# A nanobody against a DUF1064 protein, mutation by mutation

Our starting design was a nanobody of 116 residues, and the model could not say with confidence where it sat on its target, a bacterial DUF1064 domain-containing protein. Nothing here was measured; every structure and every effect on binding was predicted.

The target sequence: MSQRVYEDVGRGRYDINGKEMFFRSKWEANYALYLDFLVKQKQIKKWAYEEDTFIFDKIKFGTRSYKPDFKVYNEDKNFEYHEVKGHMTARSKTQIKRMAKYYPDIKLIIIDEDIYEDIKKKLGKMLKFY

The starting nanobody: QVQLVESGGGLVQPGGRLRLSCAASGFKGPIIMMQWYRQSPGTERELVAAILIDDGMTDYGDSVKGRFTISRDNAKTTVYLEMNSLKPEDTATYYCSAFANFKDYWGRGTQVTVSS

This is the structural model for those sequences.
């Protein structure tokens, strides 16, 4: 029994504390609510959705690129990327491996189903997750 | 060093009242949420109440809604559980929990026994 279809069905516009934003899934929209809460709690400085694209220009068969879901900024100039994935596809696994190989200094955090569901269980009702 | 110290447990008659306290110390960053859980021998740990530390928003387990109240002090370092209309099925060890940086922290627990 797969839940991957339900994760993709939520593509559209969402209200994130008064700002209308487009997300490719309900999980991404809910994670944005969580990140926005972390800004309010002063655990992170700010966040952005799909802000950067990484190019793997040493790939022989065309340019392969990867756009992480979220860029998360800490209080100093440090940042990291968060990728919200309910299920790892072969394409996603390839992109993650290429990030580790070609951009080893870039911190990429995978928010898998276990992490997402734990956040939702603890905070989903209070943060009014969709 | 992180500490969560519960107090206020004890023996009380059915219909009685108790107030539990949990003092948090040693956290390096902000605590996002504090919670009360309870567990009787042979059962799974059950969420009783939760509070978001910064804005004070609360949530309750269905079995205690309307009878128990979670609150926090002005310094946001102590949370309380006011327990009213206590029943024998409320008998359990009550644990304080704090959520910060994707991690749960636990106190040692305090015993509440409701018996005539």
């Amino acid at each position: 029994m797969s839940q991957r279809v339900y994760e993709d069905v939520g593509r559209g516009r969402y209200d994130i504390n008064g700002k209308e934003m487009f997300f490719r899934s309900k999980w991404e929209a809910n994670y944005a609510l969580y990140l926005d809460f972390l800004v309010k709690q002063k655990q992170i400085k700010k966040w952005a959705y799909e802000e950067d694209t990484f190019i793997f220009d040493k790939i022989k068969f065309g340019t392969r690129s990867y756009k992480p879901d979220f860029k998360v900024y800490n209080e100093d100039k440090n940042f990291e990327y968060h990728e919200v994935k309910g299920h790892m596809t072969a394409r996603s696994k390839t992109q993650i491996k290429r990030m580790a190989k070609y951009y080893p200094d870039i911190k990429l955090i995978i928010i898998d189903e276990d992490i997402y569901e734990d956040i939702k269980k603890k905070l989903g009702k209070m943060l009014k997750f969709y | 060093q992180v500490q969560l110290v519960e107090s206020g447990g004890g023996l009380v008659q059915p219909g009685g009242r108790l107030r539990l306290s949990c003092a948090a110390s040693g956290f390096k960053g902000p605590i996002i949420m504090m919670q009360w859980y309870r567990q009787s021998p042979g059962t799974e740990r059950e969420l009783v109440a939760a509070i978001l530390i910064d804005d004070g928003m609360t949530d309750y387990g269905d079995s205690v809604k309307g009878r128990f109240t979670i609150s926090r002090d002005n310094a946001k370092t102590t949370v309380y559980l006011e327990m009213n209309s206590l029943k024998p099925e409320d008998t359990a060890t009550y644990y304080c929990s704090a959520f910060a940086n994707f991690k749960d922290y636990w106190g040692r627990g305090t015993q509440v026994t409701v018996s005539s």

Residues are numbered sequentially along each chain, without an antibody numbering scheme. Each mutant was made from the best design so far, which I'll call the reference, and compared with it.

## 1. Binder positions 50 and 99

The first mutant changed alanine 50 to aspartate in CDR2 and phenylalanine 99 to leucine in CDR3, two of the three binding loops. Neither original residue had contacts we could trust.

Per the model, the pair probably lowered affinity for the target. The placement remained uncertain, so contacts could not explain why. The starting design stayed as the reference.

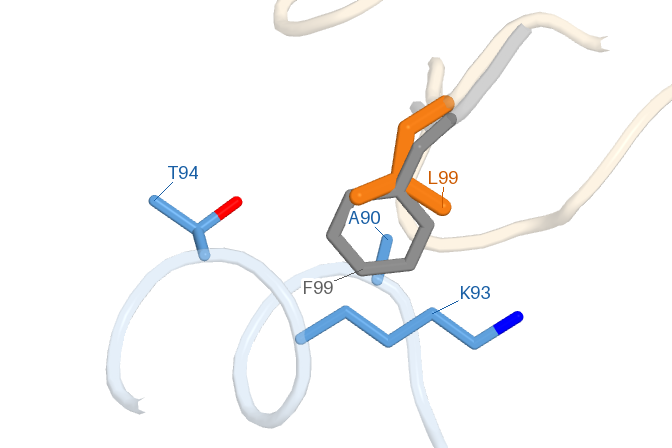
Phenylalanine 99 to leucine, with the old binder laid onto the new pose, the old side chain gray, the new one orange, and target Ala90, Lys93 and Thr94 blue. Only one of the repeated predictions is pictured each time, with dashes for its possible hydrogen bonds; a bond that most other predictions lack is treated as absent in the text.

## 2. Binder positions 32 and 54

Next came isoleucine 32 to phenylalanine in CDR1 and aspartate 54 to glutamate in CDR2, again with no reliable contacts to start from.

With these mutations, the predicted association seemed to deteriorate. Both side chains had grown, but the nanobody still had no settled position from which to read a cause. Neither change was kept.

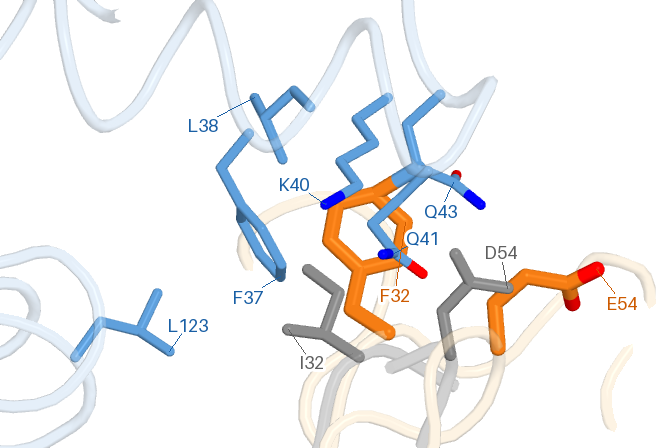
Isoleucine 32 to phenylalanine and aspartate 54 to glutamate, with target residues including Phe37, Leu38 and Gln41.

## 3. Binder positions 54 and 55

Aspartate 54 to glutamate returned, now beside aspartate 55 to serine. These neighboring CDR2 acids had no dependable partners on the target.

This mutant's computed binding was stronger than that of the reference, and it became the new reference. We could now read an interface: Glu54 rested against target Gln41, and Ser55 made hydrogen bonds to that same glutamine, including a backbone bond. Trading a charge for a small hydroxyl may have helped the loop settle there, though the serine was never tested alone.

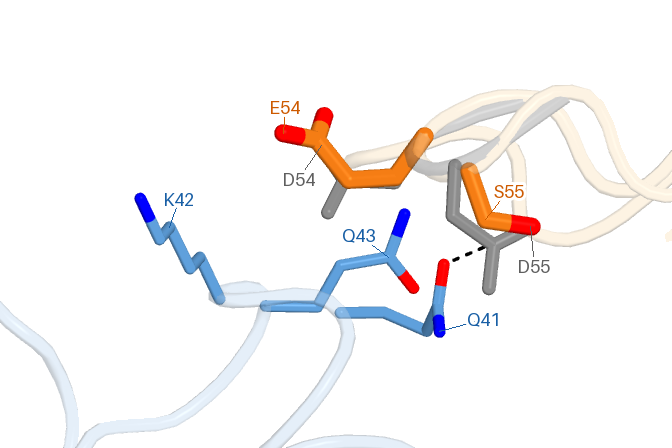
Aspartate 54 to glutamate and aspartate 55 to serine, with the old binder laid onto the new pose beside target Gln41, Lys42 and Gln43.

## 4. Binder position 102

Here there was one mutation, phenylalanine 102 to leucine in CDR3. The ring had lain against a greasy patch of the target, formed by Ile109 and Ile111 in a strand and the helical Ile115 and Ile119.

By the model's account, the leucine probably boosted affinity, and it was carried forward. Leu102 touched target Tyr34 and Ile115. Elsewhere, binder Ile32 gained contact with target Leu38, and binder Phe99 with target Tyr34. My inference is that a smaller hydrophobic side chain let the surrounding loops sit closer.

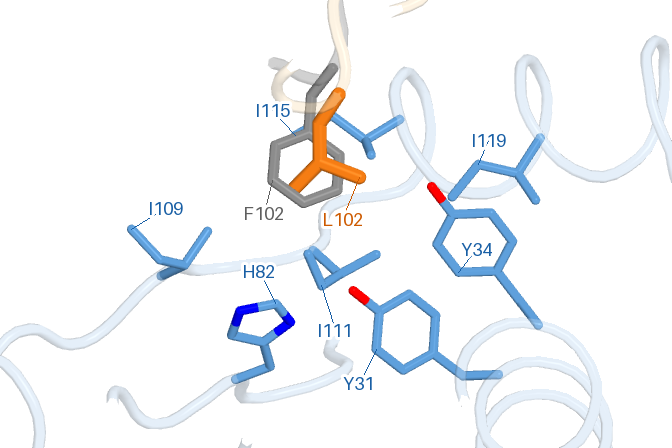
Phenylalanine 102 to leucine, among target residues including Tyr34, Ile109, Ile111, Ile115 and Ile119.

## 5. Binder positions 29 and 104

This mutant combined glycine 29 to phenylalanine in CDR1 with aspartate 104 to threonine in CDR3. The glycine had no consistent contact. The aspartate formed a salt bridge with target Lys122, but also lay near the negative charge of target Asp118.

With both mutations, the modelled association seemed to improve, and both entered the reference. Thr104 hydrogen-bonded to Asp118 and Lys122 and leaned on the lysine. A hydroxyl can both donate and accept hydrogen bonds, so it plausibly suited this mixed pair while removing the repulsion. Phe29 found no lasting partner, although we cannot exclude an indirect contribution.

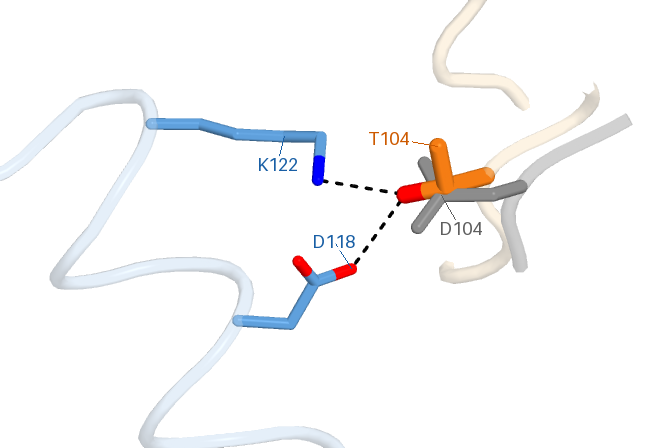
Aspartate 104 to threonine, beside target Asp118 and Lys122.

## 6. Binder positions 50 and 104

Now take alanine 50 to valine with threonine 104 to asparagine. The alanine had only grazed target Met126, while the threonine linked target Asp118 and Lys122.

This mutant's predicted binding was far weaker than that of the reference, which stayed in place. Val50 pressed against Met126, but Asn104 kept only a hydrogen bond to Lys122. Binder Pro30, Met33 and Glu54 lost their packing against target Gln43, Met126 and Gln41, respectively. In the nanobody's framework, Tyr37 met target Lys122, and Lys65 approached the like charge of target Lys125. Such scattered changes suggested that the whole binder had shifted, through either mutation or both.

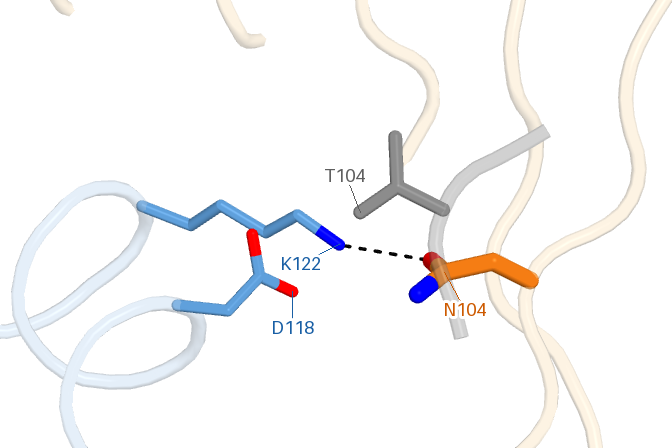
Threonine 104 to asparagine, beside target Asp118 and Lys122.

## 7. Binder positions 35 and 104

The next pair was glutamine 35 to glutamate in CDR1 and threonine 104 to phenylalanine. The glutamine had just brushed target Lys122, and the threonine had its hydrogen bonds to that lysine and target Asp118.

Per the model, these mutations probably lowered affinity a great deal, and they were dropped. The nanobody could no longer be placed reliably. A phenyl ring cannot replace a hydroxyl's hydrogen bonds, which may have mattered, but the added acid could also have been responsible.

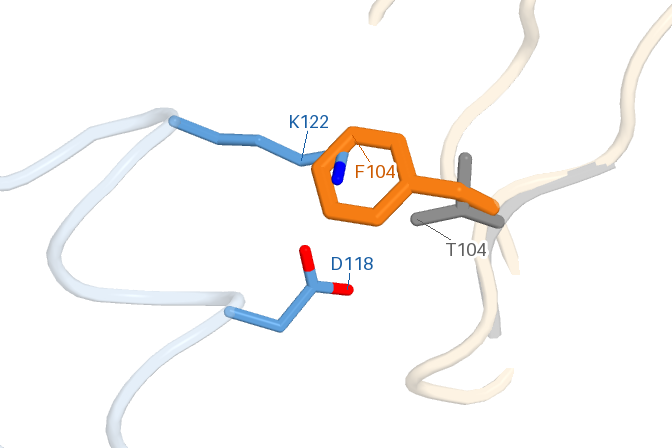
Threonine 104 to phenylalanine, with the mutant laid onto the earlier design's pose beside target Asp118 and Lys122.

## 8. Binder position 52

In CDR2, the mutation was leucine 52 to valine. The leucine had been nestled against target Phe37 and Met126.

With valine, the computed association seemed to improve, giving us a new reference. Val52 kept the contact with Phe37, while its other partner became target Gln41. The shorter, still hydrophobic side chain may have fitted more comfortably against the helix carrying those two residues.

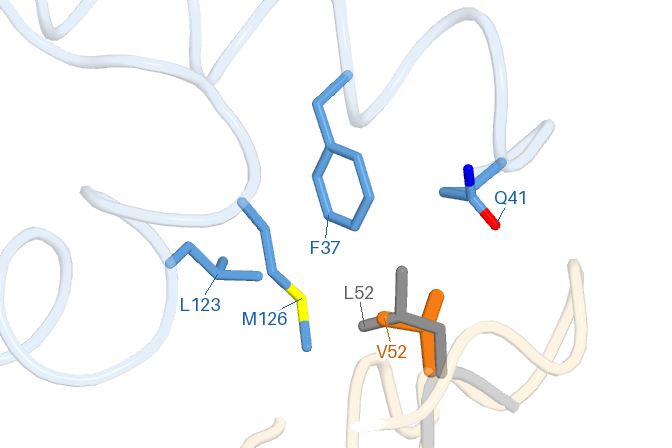
Leucine 52 to valine, with target Phe37, Gln41, Leu123 and Met126.

## 9. Binder positions 54 and 104

This mutant carried glutamate 54 to tyrosine and threonine 104 to tyrosine. The glutamate had rested on target Gln41, and the threonine still bridged target Asp118 and Lys122.

Its binding was predicted to be much weaker than that of the reference, so it was set aside. No trustworthy pose emerged. Tyrosine has a hydroxyl, but holds it at the end of a large ring, perhaps too far out to stand in for threonine. We cannot separate that from the change at position 54.

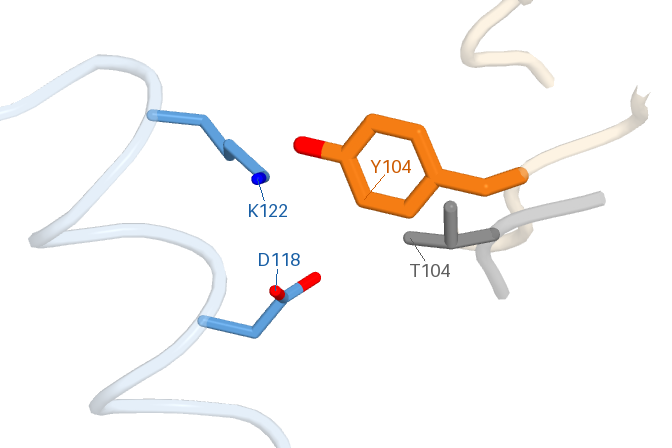
Threonine 104 to tyrosine, beside target Asp118 and Lys122.

## 10. Binder positions 59 and 102

Then came aspartate 59 to glutamate in CDR2 and leucine 102 to isoleucine. The aspartate had a salt bridge with target Lys125, and the leucine sat against target Tyr34 and Ile115.

According to the model, the pair probably lowered affinity, and the reference stood. Ile102 kept the same partners, whereas Glu59 lost the salt bridge and merely skimmed target Lys122 and Met126. The longer acid may have misplaced its charge, though isoleucine's different branching could have cost something too.

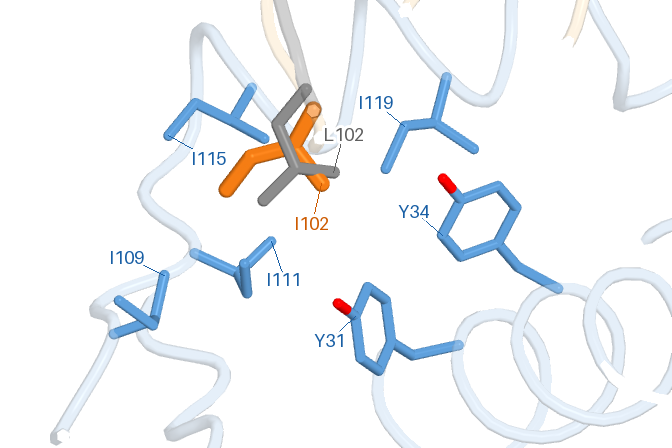
Leucine 102 to isoleucine, among target residues including Tyr31, Tyr34 and Ile115.

## 11. Binder positions 59 and 102

Aspartate 59 to glutamate appeared again, this time with leucine 102 to tryptophan. As before, the aspartate had paired with target Lys125, and the leucine with target Tyr34 and Ile115.

With this combination, the predicted association seemed to deteriorate sharply, and neither mutation was kept. The pose became uncertain. Because the previous mutant shared Glu59, the further loss pointed to the tryptophan. Probably it was too bulky, which would agree with leucine having outperformed phenylalanine here.

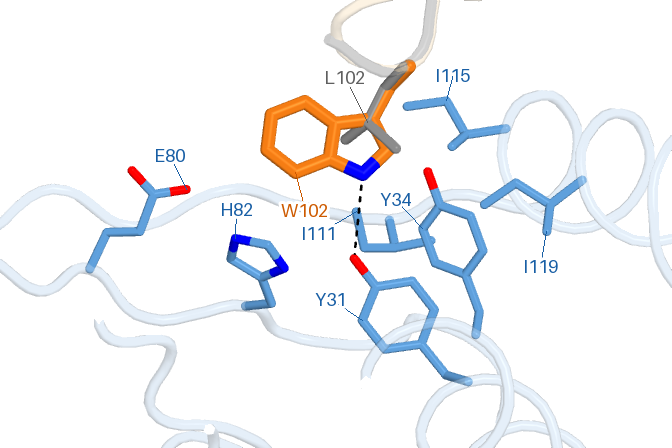
Leucine 102 to tryptophan, among target residues including Tyr34, His82, Ile111 and Ile115.

## 12. Binder positions 32 and 33

Back in CDR1, we had isoleucine 32 to leucine and methionine 33 to leucine. The isoleucine had touched target Phe37, Leu38 and Gln43, and the methionine target Lys122, Leu123 and Met126.

This mutant's modelled binding was stronger than that of the reference, which it replaced. Leu32 kept the old partners and added target Gln41, while Leu33 retained only Lys122. Next door, binder Ile31 gained a backbone hydrogen bond to target Gln43. The loop may have fitted better around those glutamines, but neither leucine can take the credit alone.

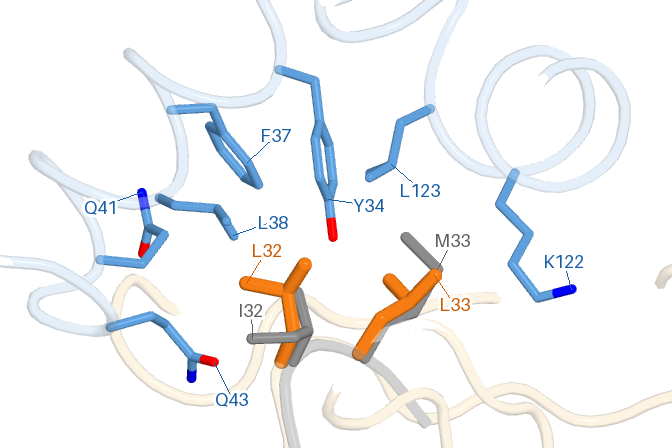
Isoleucine 32 to leucine and methionine 33 to leucine, with target residues including Phe37, Leu38, Gln41, Gln43 and Lys122.

## 13. Binder position 99

Consider phenylalanine 99 to glutamate, on its own. This CDR3 ring had lain against target Tyr34, Ile119 and Lys122.

Per the model, the glutamate probably reduced affinity, so the phenylalanine stayed. Glu99 touched Lys122 and formed a salt bridge with it, but gave up the other partners and approached negatively charged target Asp118. Binder Glu54 gained contact with target Lys42. Meanwhile binder Ile31 and Thr104 lost their hydrogen bonds to target Gln43 and Asp118, respectively, and binder Leu33 parted from Lys122. The salt bridge apparently could not repay the lost contacts and the repulsion.

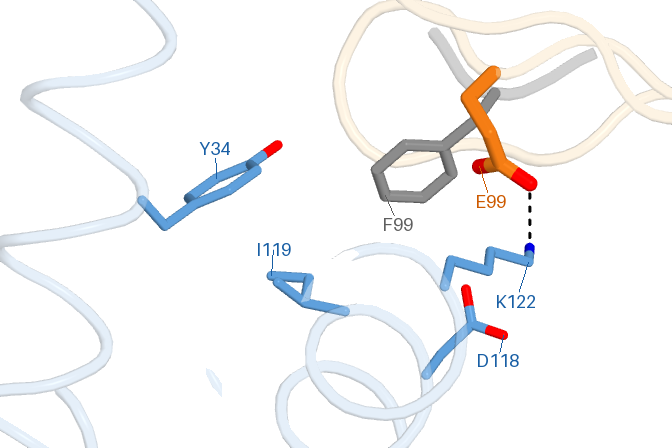
Phenylalanine 99 to glutamate, with target Tyr34, Asp118, Ile119 and Lys122.

## 14. Binder position 35

Another single mutation took glutamine 35 to phenylalanine. The glutamine had made only glancing contact with target Lys122.

With the ring in place, the computed association seemed to hold, and the reference was unchanged. Phe35 lay against Lys122, but binder Leu33 lost its contact with that lysine, and binder Phe99 lost target Ile119. The gain and the losses may have roughly cancelled.

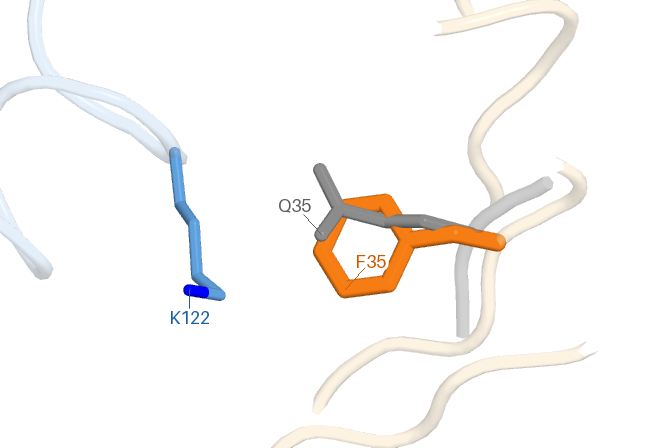
Glutamine 35 to phenylalanine, beside target Lys122.

## 15. Binder position 57

This mutant changed methionine 57 to glutamine in CDR2, where the methionine had rested on target Met126.

Its predicted binding was about on par with that of the reference, so the methionine was retained. Gln57 touched the same partner, suggesting that a polar side chain of similar length could serve here.

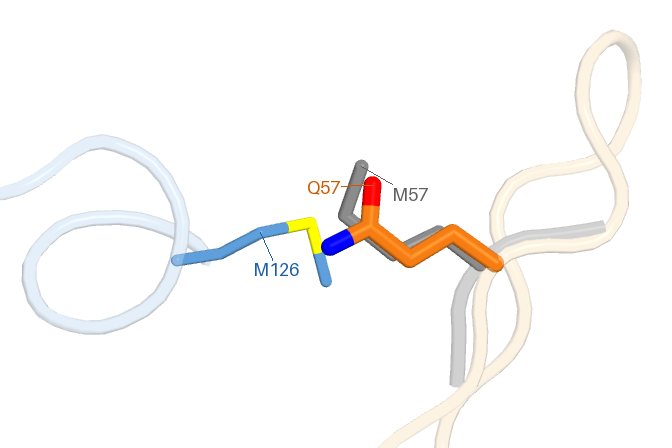
Methionine 57 to glutamine, beside target Met126.

## The resulting design and what the target wants

The best design overall was mutant 12, which had a confidently modelled interface and was predicted to bind far better than the start. It had acquired Phe29, Leu32, Leu33, Val52, Glu54, Ser55, Leu102 and Thr104.

Its sequence: QVQLVESGGGLVQPGGRLRLSCAASGFKFPILLMQWYRQSPGTERELVAAIVIESGMTDYGDSVKGRFTISRDNAKTTVYLEMNSLKPEDTATYYCSAFANLKTYWGRGTQVTVSS

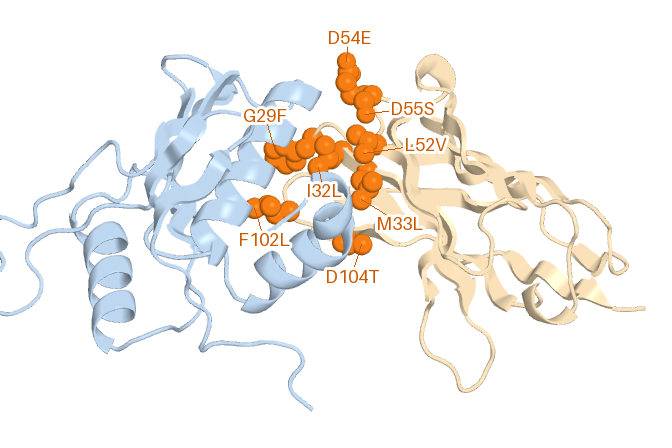
The whole final complex, with the target pale blue, the binder pale orange and the side chains that differ from the start as orange spheres.

So what should we take away? On this largely helical site, the predictions favored hydrophobic side chains of moderate size: binder Leu32 and Val52 against target Phe37, and binder Leu102 against target Tyr34 and Ile115. They also favored keeping the ring of binder Phe99 against target Tyr34, Ile119 and Lys122. In the final model, binder Leu33 touched that lysine too, and binder Val52 and Met57 met target Met126.

Around that core, the favored design made polar contacts. Binder Ile31 and Ser55 formed backbone hydrogen bonds to target Gln43 and Gln41, and binder Glu54 formed a salt bridge with target Lys42. The small, neutral Thr104 of the binder served both target Asp118 and Lys122. Binder positions 35 and 57 each tolerated a substitution without clear benefit.

The predictions argued against large rings at binder position 102, and against acids at 99 or 104, where a salt bridge to target Lys122 came with a like charge close by. They also disfavored replacing binder Ala50 or Asp59, and putting asparagine or a ring at 104, although those three positions were only ever changed alongside another. Above all, they favored compact hydrophobic packing, bordered by hydrogen bonds suited to the target's glutamines and mixed charges.